Client: The target is a ferredoxin from Actinomycetes.

Target sequence: MKIVLDQDKCVSSGQCVMAAPDVFDQREEDGVAVLLDDSPSADGAEDVEHAAAVCPAVAIRVER

Starting binder: SDEVDKVYEELKEIFEEKMDEVLDKVKEEGLDESEAIKLMRKMFFEFNEEAREKFKEEGLSKEERKKIYKRLGKLIVDFYKEVESIVD

Co-folded model of the target and the binder:
């Protein structure tokens, strides 16, 4: 899978990091999400789908 | 269990108070989208710090913390949509 994160939309909710901590982190200066891994294995797919679903700004897309 | 439900309810009350403050400020000052995003980032920084402190006080596991944030999800999405609806 391929993950696309629109950082400009991110409101720093922390939802994505809580859902998928191996894939997302928050940068120190303003809490905006960053990708640790933009192509996680199939084992991480459920957590990434959860992160995309709970993101209030709809800043995360999952592409195949 | 009872600790997860208690922490969830406490965080929900904290979030509701902070969201009301943000909504009032967006309306009163006529904030645009960029200004509202910055205000929400500040609010979430404060909320997430308070949540982290409560999780540590109650000794909640990673899975329990994840469940609480998942339960807060609808409230957080509804908050975002409300801010979006009132920005200039």
């Amino acid at each position: 899978m391929k993950i696309v994160l629109d950082q400009d939309k991110c409101v720093s909710s922390g939802q994505c990091v809580m859902a998928a901590p191996d894939v997302f982190d928050q940068r120190e200066e303003d809490g905006v999400a960053v990708l640790l891994d933009d192509s996680p294995s199939a084992d991480g797919a459920e957590d990434v789908e959860h992160a995309a679903a709970v993101c209030p700004a709809v800043a995360i897309r999952v592409e195949r | 269990s009872d600790e997860v439900d208690k922490v969830y309810e406490e965080l929900k009350e904290i979030f509701e108070e902070k969201m009301d403050e943000v909504l009032d400020k967006v309306k009163e000052e006529g904030l645009d989208e960029s200004e509202a995003i910055k205000l929400m980032r500040k609010m979430f920084f404060e909320f997430n710090e308070e949540a982290r402190e409560k999780f540590k006080e109650e000794g909640l596991s990673k899975e329990e913390r994840k469940k609480i944030y998942k339960r807060l999800g609808k409230l957080i999405v509804d908050f975002y949509k409300e801010v979006e609806s009132i920005v200039d």

Consultant: Every structure and outcome here is a computational prediction, judged at the binding interface rather than measured.

Client: What does Arg41→Leu do, in the binder's second helix?

Consultant: It is predicted to be very damaging. Arg41 hydrogen-bonds to the backbone of the target's Cys10, forms a salt bridge with Asp30, and lies against Val11, Ser12 and Val32. With leucine, no reliable binding arrangement emerges. A shorter, nonpolar side chain presumably cannot replace those polar interactions.

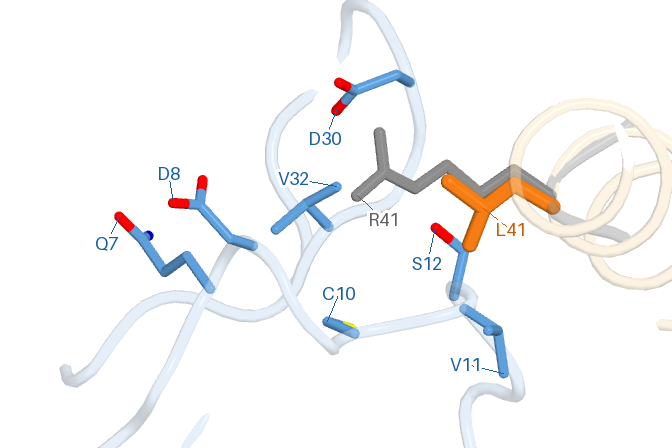
Arg41→Leu overlaid on the parent's pose near target Cys10 and Asp30, with the old side chain gray, the new one orange and target residues blue. Dashes in these pictures mark polar contacts in a single prediction; the text counts only contacts that most of the models share.

Client: And Tyr69→Leu, in the third helix?

Consultant: That variant ranks far worse. Tyr69 rests against the target's Gln15 and Met18, and its backbone hydrogen-bonds to Gln15. The leucine variant has no dependable placement on the target, which suggests that a branched aliphatic group is a poor substitute for the flat ring.

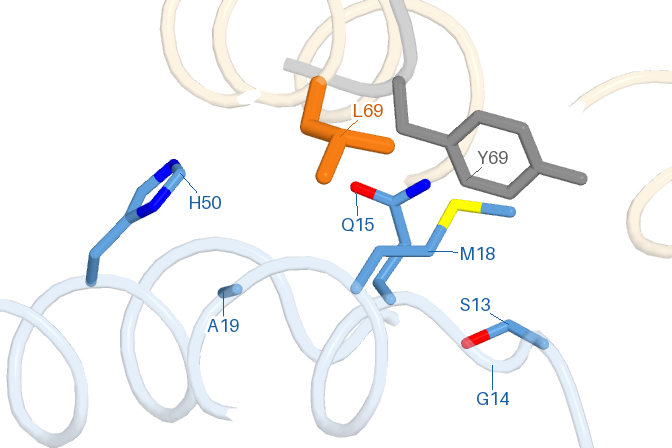
Tyr69→Leu beside target Gln15 and Met18.

Client: How does Lys66→Met fare?

Consultant: The modelled interface deteriorates sharply. Lys66, also in the third helix, touches the target's Ala19 and His50 and pairs with the negative charge of Asp47. Methionine contacts Met18 instead, and the binder's Arg41 also loses its salt bridge to Asp30. Methionine has similar reach but is neutral, so the missing charge is a likely cause.

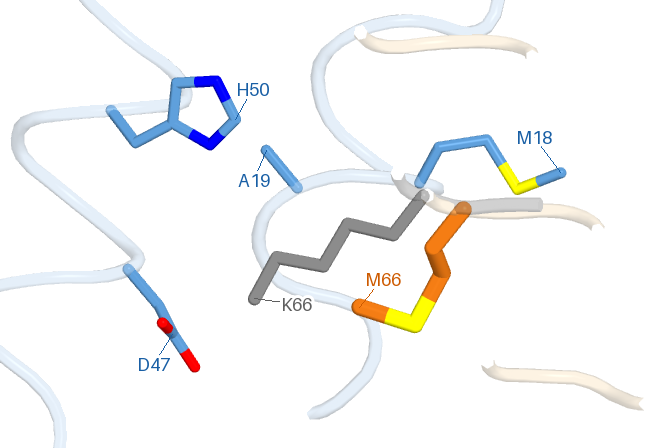
Lys66→Met with target Met18, Ala19, Asp47 and His50.

Client: What about Phe44→Leu?

Consultant: It is expected to reduce affinity greatly. From the second helix, Phe44 covers the target loop at Val11, Ser12 and Ser13. Leucine is still hydrophobic, yet the complex can no longer be modelled with confidence. The ring's broad face probably matches this loop in a way leucine cannot.

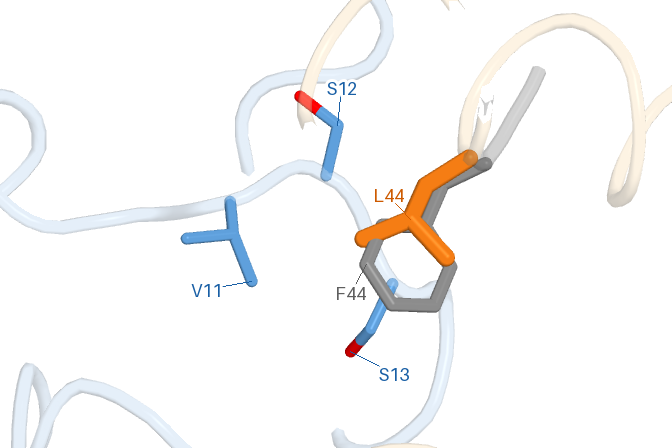
Phe44→Leu against target Val11, Ser12 and Ser13.

Client: What happens with Arg41→Glu?

Consultant: The variant is predicted to bind far more weakly, and its position on the target is uncertain. Glutamate cannot donate arginine's hydrogen bond to the target's Cys10 backbone. It would also put a negative charge near Asp30, plausibly turning attraction into repulsion.

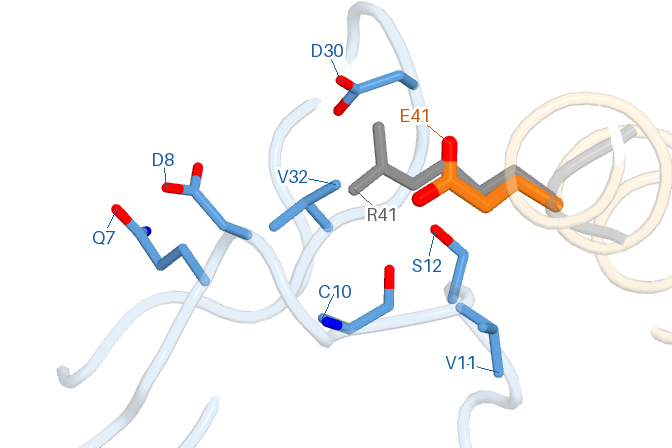
Arg41→Glu overlaid on the parent's pose near target Asp8, Cys10 and Asp30.

Client: And Arg41→Met?

Consultant: This ranks far worse too, again without a trustworthy complex. Methionine is long and flexible enough to imitate arginine's stem along the target's Val11 and Val32, but lacks its charged tip. Taken with leucine and glutamate, this points to the positive, hydrogen-donating guanidinium group as what the site needs.

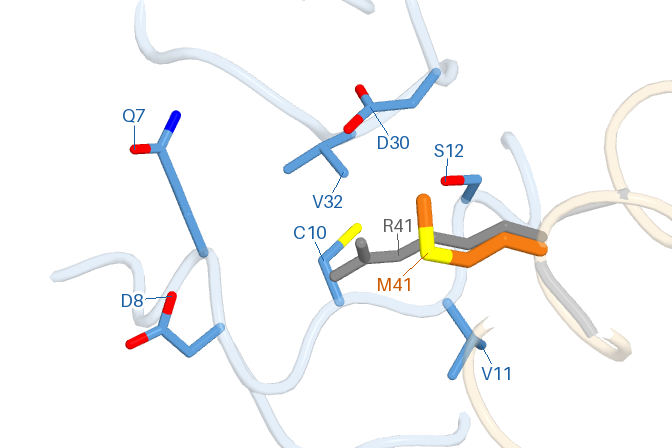
Arg41→Met overlaid on the parent's pose near target Cys10, Val11 and Val32.

Client: What is the effect of Tyr80→Asp?

Consultant: The prediction is that it is severely damaging. Tyr80, late in the third helix, sits against the target's Val11, Pro56 and Ala57, all nonpolar. With aspartate, the binder finds no convincing fit. A charged group would likely give up water here and gain no partner in return.

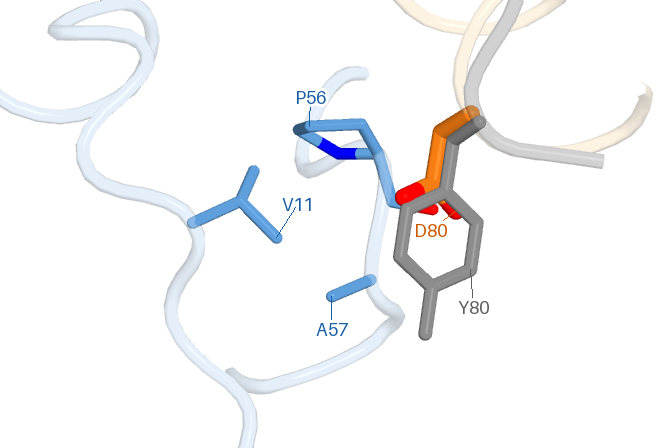
Tyr80→Asp facing target Val11, Pro56 and Ala57.

Client: How about Phe44→Tyr?

Consultant: The modelled interface deteriorates badly. Tyrosine only adds a hydroxyl to the ring that covers the target's Val11, Ser12 and Ser13, but the binding arrangement becomes unreliable. Since leucine also fares poorly, I infer a snug site that suits phenylalanine's shape and leaves little room for a polar extension.

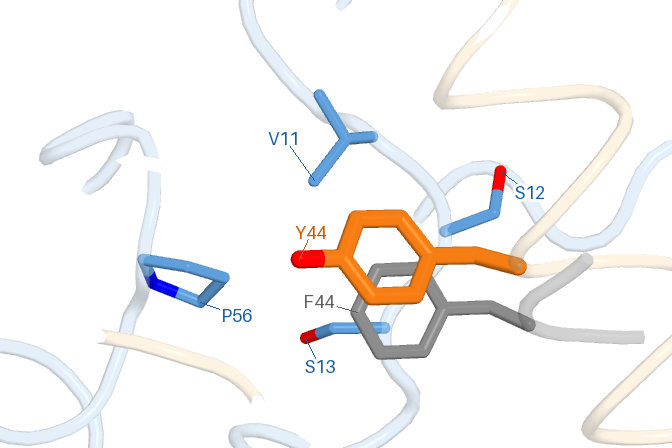
Phe44→Tyr with target Val11, Ser12, Ser13 and Pro56.

Client: What does the neighboring change, Phe45→Asn, do?

Consultant: It is predicted to be advantageous. Phe45 makes no consistent contact with the target, whereas asparagine hydrogen-bonds to the backbone of the target's Asp30. A small amide seems better suited to this polar loop than a hydrophobic ring. This variant becomes the parent sequence.

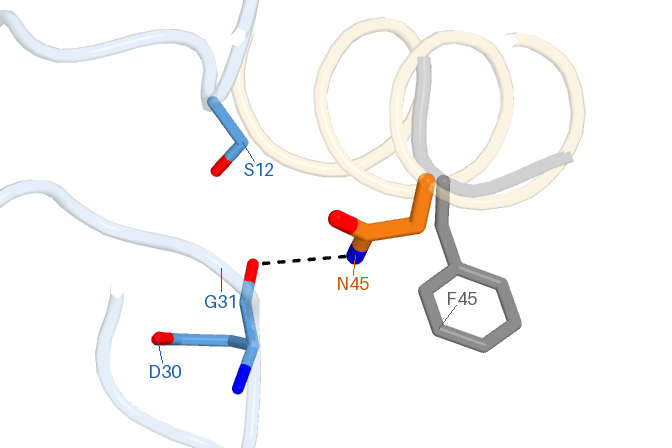
Phe45→Asn near target Ser12, Asp30 and Gly31.

Client: On that new parent, what about Tyr69→Trp?

Consultant: It is expected to reduce affinity substantially. Tryptophan still touches the target's Met18, but the backbone hydrogen bond to Gln15 disappears. Elsewhere, the binder's Asn48 loses its hydrogen bond to the Ser12 backbone, and Lys66 parts from Ala19 and Asp47. The larger ring may shift how both helices sit.

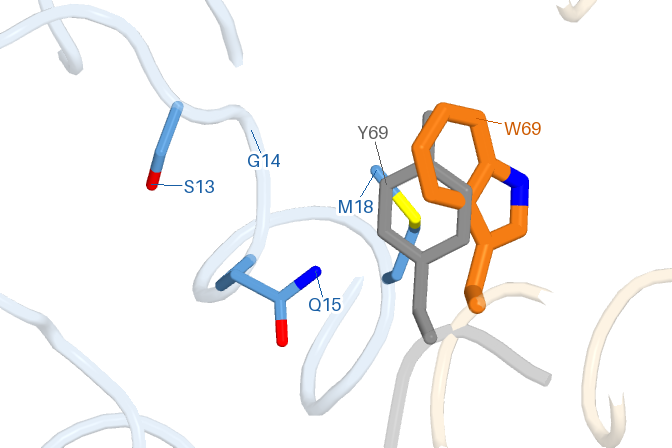
Tyr69→Trp beside target Gly14, Gln15 and Met18.

Client: And Val77→Ala?

Consultant: The modelled interface improves. Val77, in the third helix, leans on the target's Pro56, while alanine only grazes it. Reduced contact does not itself explain the gain. Alanine favors helices, and its small size might let neighboring residues settle better, but that is conjecture. The parent sequence now carries Phe45→Asn/Val77→Ala.

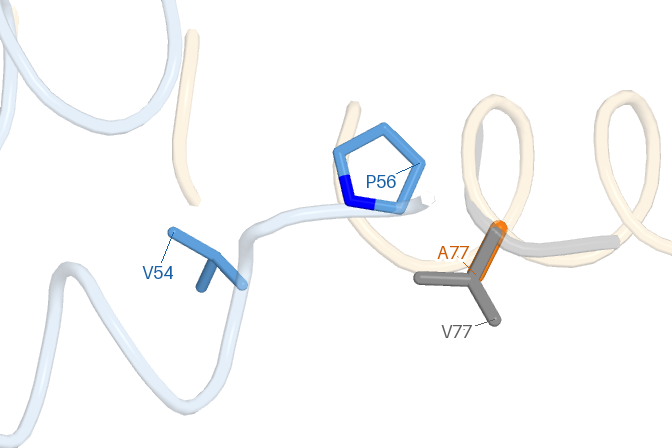
Val77→Ala near target Val54 and Pro56.

Client: How does Tyr69→Met compare with that parent?

Consultant: It ranks much worse. Methionine keeps both the contact with the target's Met18 and the backbone hydrogen bond to Gln15. However, the binder's Asn48 again loses its bond to Ser12, and Lys66 its contacts with Ala19 and Asp47. Tyrosine's rigid shape may help hold those other residues in place.

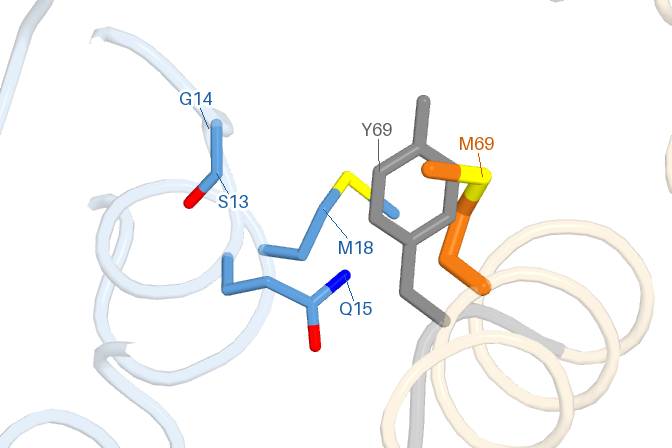
Tyr69→Met beside target Gly14, Gln15 and Met18.

Client: What about Tyr69→Phe?

Consultant: It is predicted to bind more weakly, though the setback is smaller than with leucine, tryptophan or methionine. Phenylalanine retains the target's Met18 and the backbone bond to Gln15, and adds contact with Gly14, so the contacts do not account for the decline. The series suggests that a ring of this size matters most, with the hydroxyl adding something further.

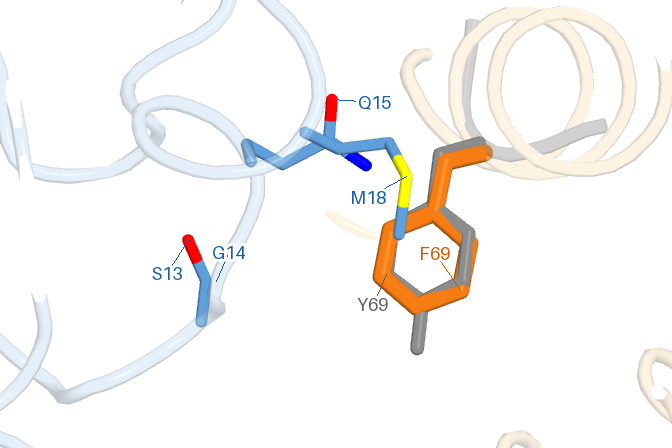
Tyr69→Phe beside target Ser13, Gly14, Gln15 and Met18.

Client: What does Lys66→Tyr do?

Consultant: This change is predicted to be highly damaging. Tyrosine keeps contact with the target's Ala19, reaches Met18 and hydrogen-bonds to His50, but gives up the salt bridge with Asp47. As with methionine, new neutral contacts apparently cannot make up for the positive charge.

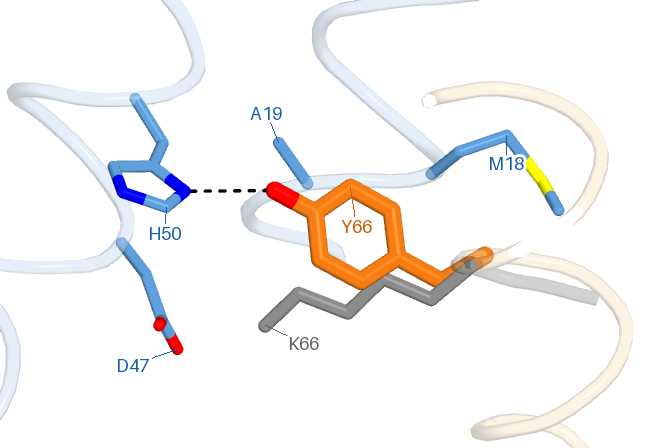
Lys66→Tyr with target Met18, Ala19, Asp47 and His50.

Client: And Tyr80→Val?

Consultant: It is predicted to be tolerated, ranking about level with the parent sequence. Valine stays against the target's Pro56 but no longer reaches Val11 or Ala57. The binder's Ile37 also loses contact with Val11, and Ile76 with Gln15. Set beside aspartate, this suggests that hydrophobic character matters more here than ring size. With no clear gain, the parent keeps Tyr80.

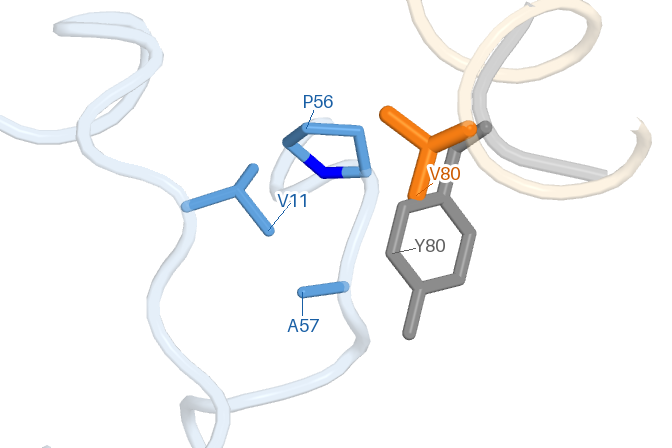
Tyr80→Val facing target Val11, Pro56 and Ala57.

Client: How does Lys70→Leu fare?

Consultant: The modelled interface deteriorates. Leucine touches the target's His50 just as lysine does, but the binder's Lys66, one helical turn away, loses Ala19 and its salt bridge to Asp47. The cost may therefore be indirect, through a disturbed neighbor, and the change is not kept.

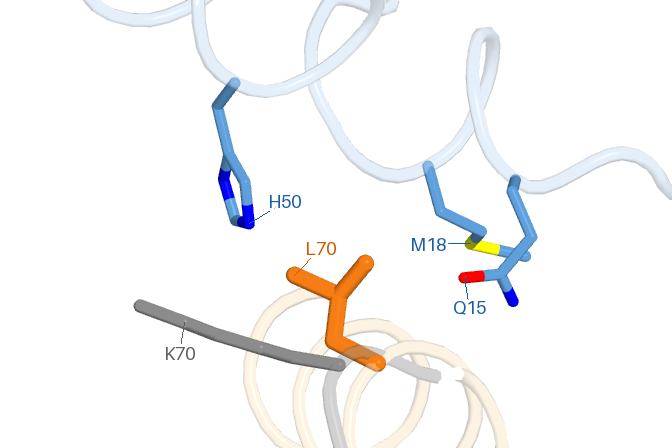
Lys70→Leu near target Gln15, Met18 and His50.

Client: Which design comes out best overall?

Consultant: The one with Phe45→Asn/Val77→Ala. It ranks far better than the starting binder, and its interface is predicted with confidence.

Final sequence: SDEVDKVYEELKEIFEEKMDEVLDKVKEEGLDESEAIKLMRKMFNEFNEEAREKFKEEGLSKEERKKIYKRLGKLIADFYKEVESIVD

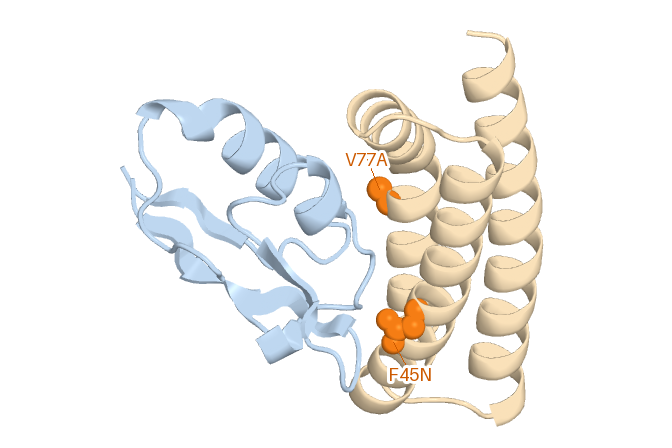
The whole final complex, with the target pale blue, the binder pale orange and the changed side chains, Asn45 and Ala77, as orange spheres.

Client: So what does this target want from a binder?

Consultant: The predictions favor a second helix that combines nonpolar cover with hydrogen bonds to the target's loop backbone. The binder's Ile37, Met40 and Phe44 gather around the target's Val11, with position 44 preferring phenylalanine to leucine or tyrosine. Arginine is favored at 41. In the final model it bonds to the backbone of the target's Gln7, Asp8 and Cys10 and no longer pairs with Asp30, so its value probably goes beyond that salt bridge. Small amides at 45 and 48 reach the target backbone at Asp30 and at Ser12 and Ser13, respectively.

On the binder's third helix, the predictions favor tyrosine at 69 against the target's Met18, lysine at 66 opposite Asp47, and lysine at 70 beside His50. Around the target's Pro56, they favor nonpolar contact from Ile76, a small alanine at 77, and tyrosine or valine at 80. They argue against removing the positive charges at 41, 66 or 70, altering the rings at 44 or 69, and placing a negative charge at 80.